Interviewer: How does this 66-residue minibinder sit on its target, an RNA methyltransferase from Muribaculaceae?

Target: MQLTNQMRKDVAALDEARTRRQARLFKAEGQKCVNDTLGHFTLHSLYATAAWAEANDGLVSLAADRMAVVTRRDLERMSHLSTPPQVIAVYDMPKECIPSNIGVDNLALVLDCIQDPGNMGTIMRVADWFGVETVVCSADSADPYSPKAIMASMGSISRVRPVRTDIAGLLQKTEATVCGTFLDGTDLYRSDLPQSGVIVMGSEGHGISDSVASMVDMRLKIPAYPPERNGAESLNVGMATAIIMAEFRRRQMQ

Starting design: MDDLDDFFSRFNDDALERFLKFFSYTEDDLDALARMFDRHGEDFEDFFDFLFGADEFLRELFRRDR

Co-folded model of the target and the binder:
């Protein structure tokens, strides 16, 4: 396949959410990202230097006739990275399956206004590690398929694929216990945690929105130490998610 | 020395700062996670390595040669 000017512009434009949505495409940049994603999505096109192609014949075989050998300057012009990558893969956006009755037979994670792509990536890794297959987030959350979120997920996007949807509607419909994290909640370690259910995480600045909070059955908190430390400050939401999920899974593995 | 300290000893100060900014972590966040490791024991060393263990990838991502 030969690179055209239009193809270069189209790949560069995938930095923008509107372009990804309209084209139904997303991109992964760099050796690690491509290594972790190739074979897990439908490949649209792959762009790499000759040096990369010589060093990665297994991945070149997977790309087949969808690969273009390009210059480093071409990759610079297509990349969102300050240090240009040696490879960029473009994938078809996976088909969205909006789940129903979430949290009934396993844990499900609901993200309310998680706007930082780094936090989104961390949360994808947490869900991946703890076997949480259902992750949904509000429409105003970070796009899981943005270049930064893909990169921050460090490969977990290939196994955990968050869906942006009407989370209030999903919470109204589920029969599962809905657990939410609040600064004024009950101590996580002293609460009776369900074997399955929905875990809601809110933004660091505003927490869980009022509409979502009205649907929470169990209000939980991660206690500060020492206990007299009345911290109004919240933990990073990725870290808080890890701590909560670890406690839920710890009780299930006993 | 715990596994968190060992992980961050592999970064110079500039790389560590860029890492924390990329993920929106503070050192207090990592201290909180480390205290939770003490509560959950060895099971979280493997998770922590999974979460942060791609240091070659992270160095590639944040490295700047001039």
């Amino acid at each position: 396949m030969q690179l055209t000017n239009q193809m270069r512009k189209d790949v560069a434009a995938l930095d923008e959410a509107r372009t990804r949505r309209q084209a139904r495409l997303f991109k992964a940049e760099g050796q690690k990202c491509v290594n972790d994603t190739l074979g897990h999505f439908t490949l649209h096109s792959l762009y790499a230097t000759a040096a990369w192609a010589e060093a990665n014949d297994g991945l070149v075989s997977l790309a087949a006739d969808r690969m273009a050998v390009v210059t480093r300057r071409d990759l610079e012009r297509m990349s969102h990275l300050s240090t240009p990558p040696q490879v960029i893969a473009v994938y078809d956006m996976p088909k969205e399956c909006i789940p129903s009755n979430i949290g009934v037979d396993n844990l499900a994670l609901v993200l309310d206004c998680i706007q930082d792509p780094g936090n989104m990536g961390t949360i994808m890794r947490v869900a991946d590690w703890f076997g949480v297959e259902t992750v949904v987030c509000s429409a105003d959350s970070a796009d899981p398929y943005s270049p930064k979120a893909i990169m921050a997920s460090m490969g977990s996007i290939s196994r955990v694929r968050p869906v942006r949807t009407d989370i209030a509607g999903l919470l109204q419909k589920t029969e599962a216990t809905v657990c939410g994290t609040f600064l004024d909640g009950t101590d996580l370690y002293r609460s009776d945690l369900p074997q399955s259910g929905v875990i809601v995480m809110g933004s660091e600045g505003h927490g869980i929105s009022d509409s979502v909070a009205s649907m929470v059955d169990m209000r939980l908190k991660i206690p500060a130490y020492p206990p007299e430390r009345n911290g109004a400050e919240s933990l990073n939401v990725g870290m808080a998610t890890a701590i909560i999920m670890a406690e839920f899974r710890r009780r299930q593995m006993q | 020395m715990d596994d968190l300290d060992d992980f961050f000893s592999r970064f110079n100060d500039d790389a560590l700062e860029r890492f924390l900014k990329f993920f929106s972590y503070t050192e207090d966040d990592l201290d909180a996670l480390a205290r939770m490791f003490d509560r959950h024991g060895e099971d979280f060393e493997d998770f922590f390595d999974f979460l942060f263990g791609a240091d070659e990838f992270l160095r590639e991502l944040f490295r700047r040669d001039r």

Designer: Binder F22, F23 and F57 cover the target patch around M151 and M154. Binder Y25, L30 and L33 surround target M239, while binder F47 and F50 lean on target W129. Every structure and binding effect here is computed, not measured.

Interviewer: Binder R35 has no steady target contact. Is R35Y tighter or looser than the parent sequence, the best design so far?

Designer: Neither; predicted affinity is about the same, so R35 stays. The tyrosine reaches target Y225, apparently to little benefit.

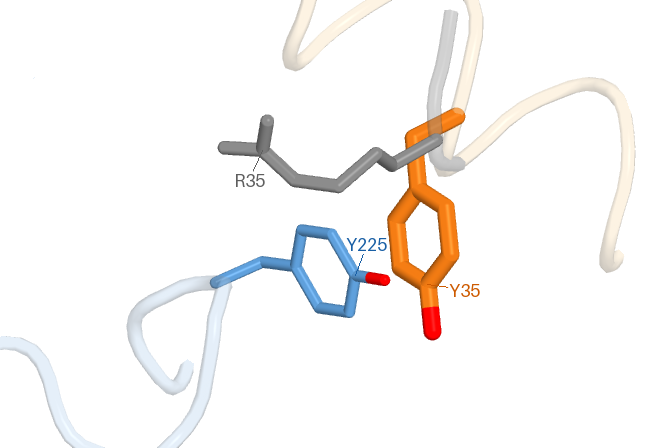
R35Y beside target Y225, with the old side chain gray, the new one orange and target residues blue. The close-ups each come from a single predicted structure, whose polar contacts are dashed; the text counts only contacts that most of the models share.

Interviewer: Binder E60 grazes target Q31. Would dropping E60K mean missing a better binder?

Designer: No, drop it; predicted binding declines. No reliable pose emerges, so repulsion from target K32 is only a guess.

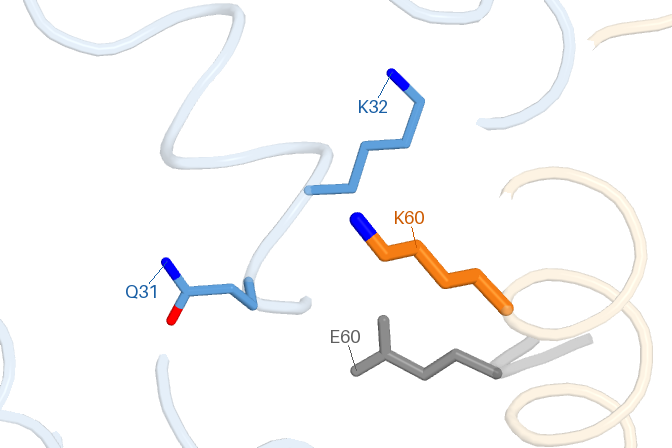
E60K with target Q31 and K32.

Interviewer: Binder R63 brushes target T83, and binder R64 has no steady partner. Does R63E+R64F tighten or loosen binding?

Designer: It tightens it in the prediction, and becomes the parent sequence. Contacts at both positions hardly change, though binder F37 gains target F130. That doesn't clearly explain the improvement.

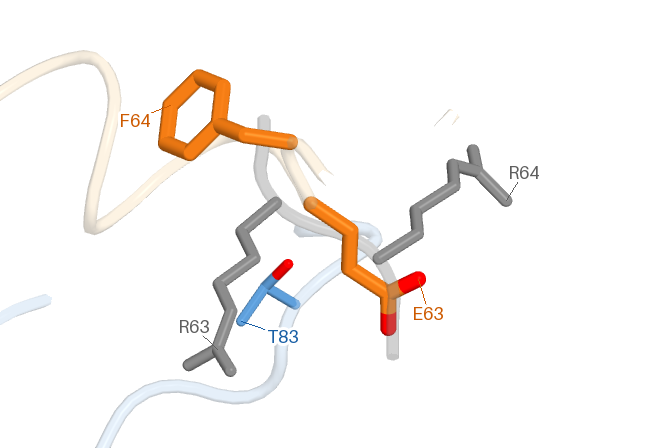
R63E+R64F near target T83, with the old binder laid onto the new pose.

Interviewer: Binder L33 rests on target M239, and binder E63 skims target T83. Is L33Y+E63Y tighter or looser?

Designer: Looser, as modelled, with no dependable pose. Tyrosine may crowd position 33, but either substitution could be responsible.

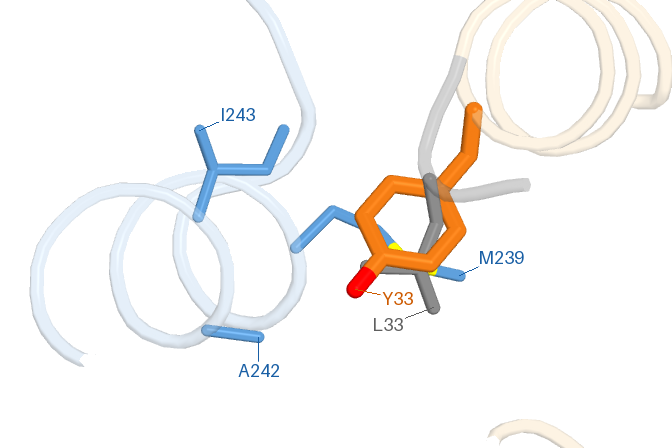
L33Y with target M239, A242 and I243.

Interviewer: Binder F50 lies against target R125, D128 and W129, its backbone hydrogen-bonding to R125. Would I miss a better binder by dropping F50L?

Designer: No, computed binding declines. The variant can't be placed with confidence, but leucine probably covers less surface than the ring.

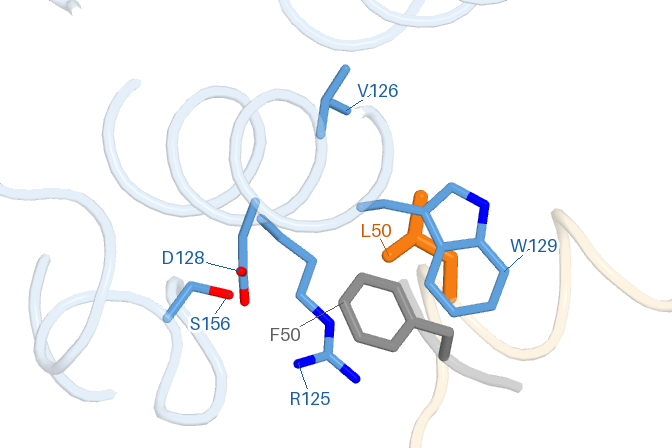
F50L with target R125, D128 and W129.

Interviewer: And with F50M replacing that same ring, is binding tightened or loosened?

Designer: Loosened, by the look of the prediction. Methionine keeps the backbone bond and target W129 but stops packing against R125 and D128. A flexible chain seems a poor replacement for a flat aromatic face.

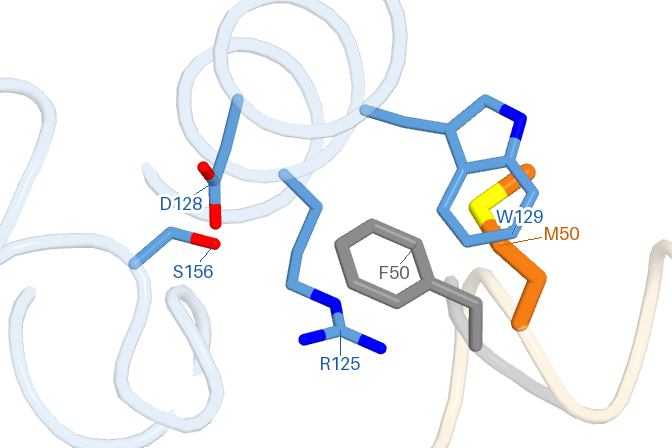
F50M with target R125, D128 and W129.

Interviewer: Binder M36 touches target Y189 and I243. Is M36H tighter or looser?

Designer: Predicted tighter, so it joins the parent sequence. Histidine keeps both contacts, adds target P223 and hydrogen-bonds to Y189. A polar ring plausibly suits this partly polar patch, though contacts also shift elsewhere.

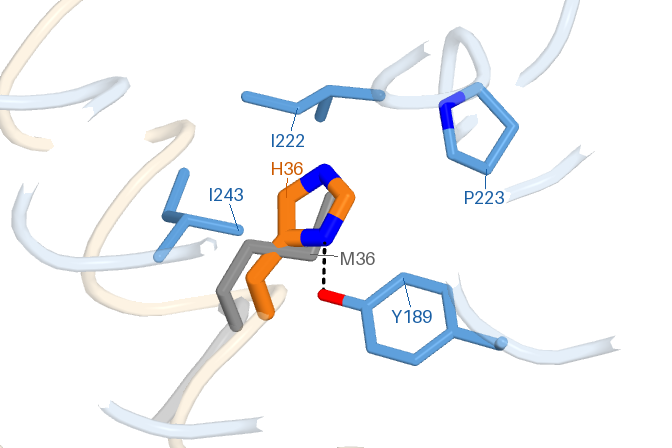
M36H with target Y189, P223 and I243.

Interviewer: F50L comes up on this new parent sequence, where binder F50 still meets target R125, D128 and W129. Is it worth keeping?

Designer: No, predicted binding falls sharply. Leucine retains only W129, and the backbone bond to R125 disappears. The ring may help hold that backbone in place.

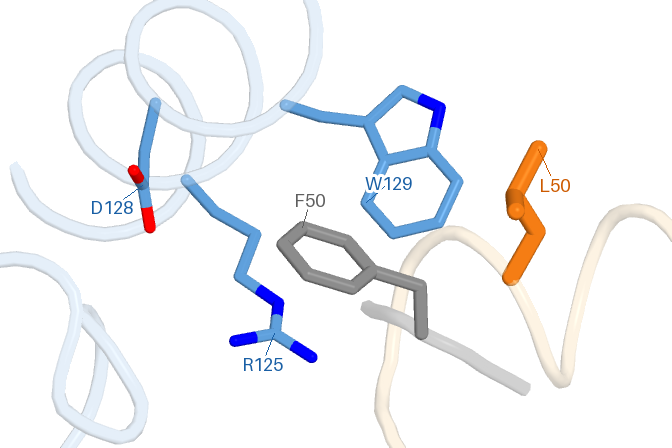
F50L with target R125, D128 and W129.

Interviewer: Binder H40 now touches target Y189, and binder F64 has settled against target L81 and M151. Does H40R+F64G tighten or loosen binding?

Designer: It is expected to loosen it. Arginine hydrogen-bonds to the backbone of target A246 but sits near positively charged target R250, while glycine merely grazes target T83. Repulsion and lost packing could both contribute.

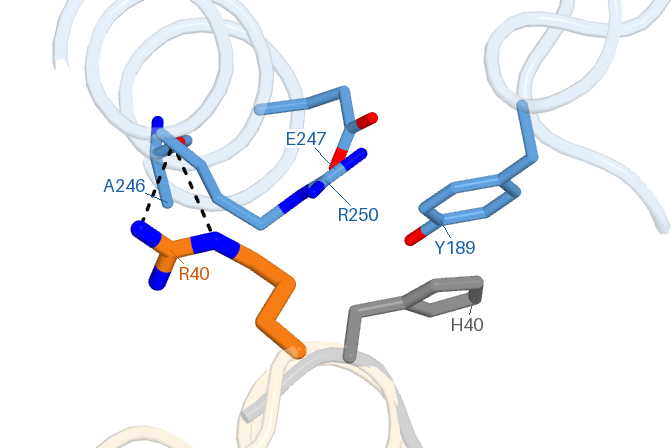
H40R with target Y189, A246 and R250.

Interviewer: Binder F23 sits against target A152. Is the F23L variant tighter or looser?

Designer: Looser, as computed. Leucine makes only glancing contacts, including target G118, T122 and A152, so it probably underfills the site.

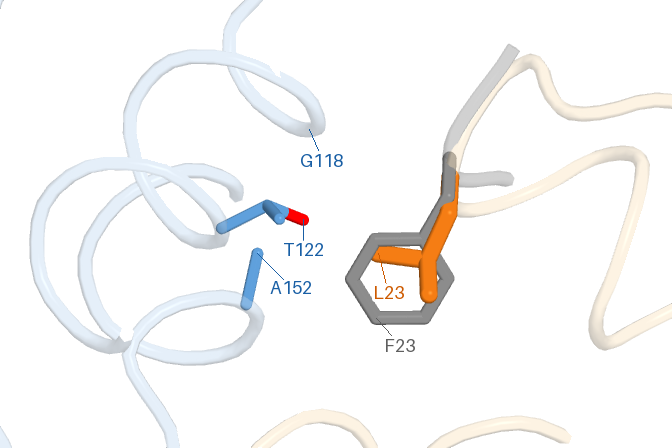
F23L with target G118, T122 and A152.

Interviewer: Binder E42 touches target A246, and binder F47 meets target W129, F130 and A242. Would dropping E42D+F47Y cost me a better binder?

Designer: No, predicted binding weakens. The shorter aspartate loses steady contact, and tyrosine loses A242. Its hydroxyl may suit this nonpolar patch poorly, but the two effects aren't separated.

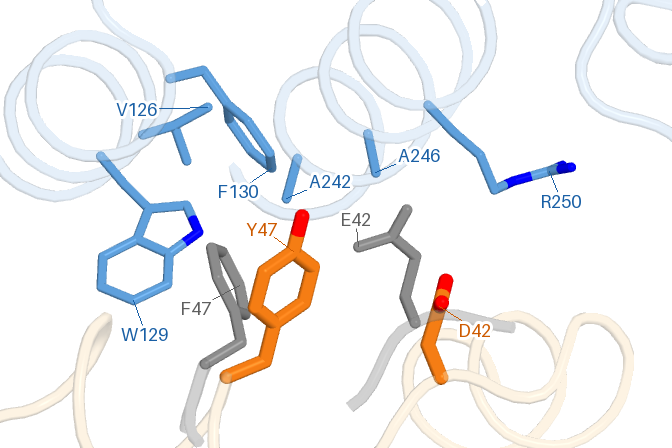
E42D+F47Y with target W129, F130, A242 and A246.

Interviewer: Binder E56 hydrogen-bonds to target Q31 and the K32 backbone, while binder F64 lies on target L81 and M151. With E56L+F64Y, is binding tightened or loosened?

Designer: Seemingly neither in the prediction, so the parent sequence stands. Leucine touches Q31 and K32 without those bonds, and tyrosine only brushes target T83. Binder L51 gains target V126, perhaps compensating.

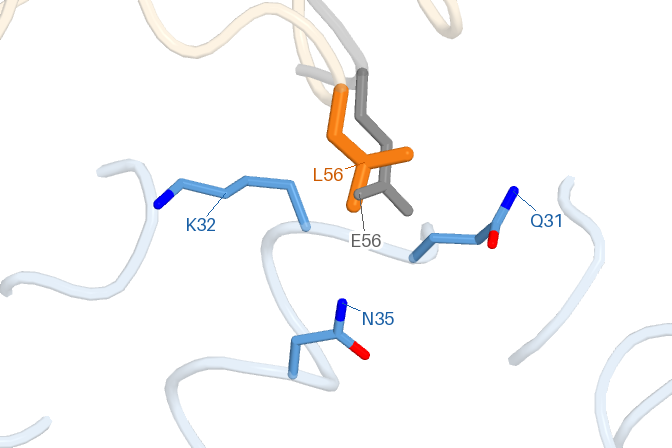
E56L with target Q31, K32 and N35.

Interviewer: Binder Y25 hydrogen-bonds to target T122 and touches N236 and M239. Binder D28 forms a salt bridge with target R229. Is Y25V+D28R tighter or looser?

Designer: Tighter, as modelled, and both carry forward. Valine keeps N236 and M239, and arginine just reaches target E233. With the hydrogen bond and salt bridge gone, local contacts don't explain the gain. The binder may seat better, since its R39, H40 and F52 pick up contacts.

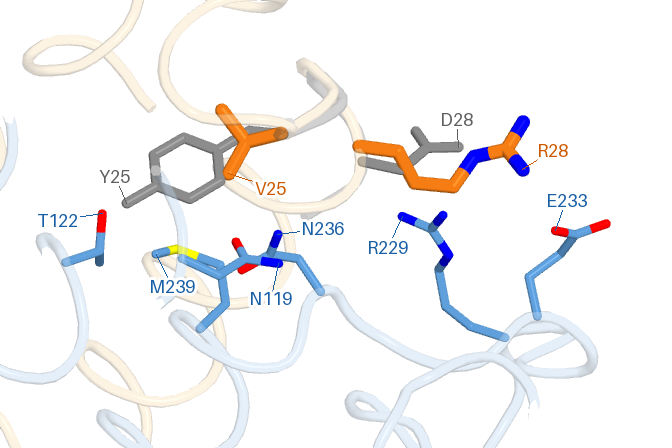
Y25V+D28R with target T122, R229, E233, N236 and M239.

Interviewer: Binder L61 rests against target L81 and M151. Would dropping L61F mean missing a better binder?

Designer: Yes, keep it in the parent sequence; it is predicted to bind better. Phenylalanine holds both contacts and adds target G30, probably filling space beside that glycine.

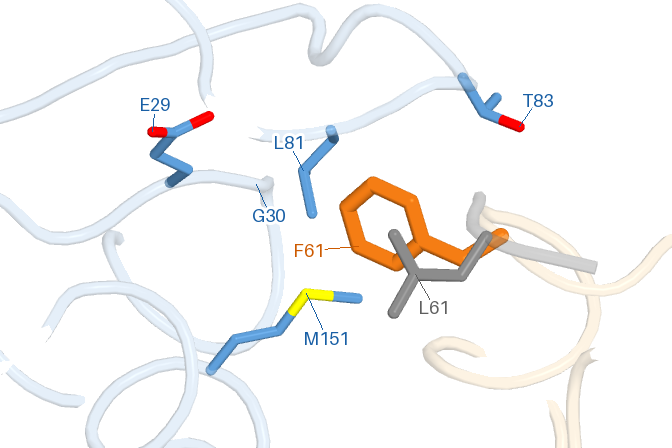
L61F with target G30, L81 and M151.

Interviewer: Binder A32 skims target E233 and I243, and binder E42 now lacks a steady partner. Does A32I+E42Q tighten or loosen binding?

Designer: Computed binding tightens, so both stay. Isoleucine meets target L235, while glutamine lies against target A246 and R250 and hydrogen-bonds to the A246 backbone. Added nonpolar contact and an amide donor could each help.

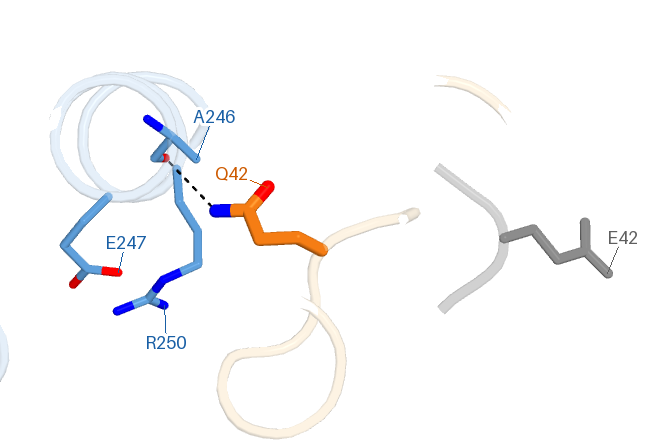
E42Q with target A246, E247 and R250, with the old binder laid onto the new pose.

Interviewer: Which design comes out best overall?

Designer: The one carrying Y25V+D28R+A32I+M36H+E42Q+L61F+R63E+R64F. It is predicted to bind far better than the start, with a confidently modelled interface.

Final design: MDDLDDFFSRFNDDALERFLKFFSVTERDLDILARHFDRHGQDFEDFFDFLFGADEFLREFFEFDR

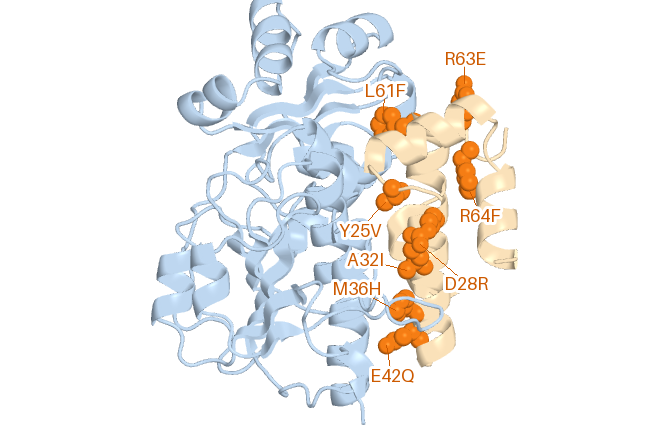
The final complex, with the target pale blue, the binder pale orange and side chains that differ from the start as orange spheres.

Interviewer: So what does this target want from a binder?

Designer: The predictions favor phenylalanine over leucine at three binder positions: 50 against target R125 and W129, 23 against target A152, and 61 against target L81 and M151. They also favor histidine at binder position 36, hydrogen-bonding to target Y189.

Binder F22 and F57 on target M151, binder F47 on target F130, and the hydrogen bonds from binder S24 and D29 to target N236 are present in both the starting and final designs. Branched nonpolar side chains at binder positions 25 and 32 and an amide at 42 look useful, though each arrives in a pair.

Avoid replacing the ring at binder position 50 with leucine or methionine, or putting lysine at 60. Tyrosine at 33 or 47 and arginine at 40 are also suspect, but only on evidence from paired substitutions.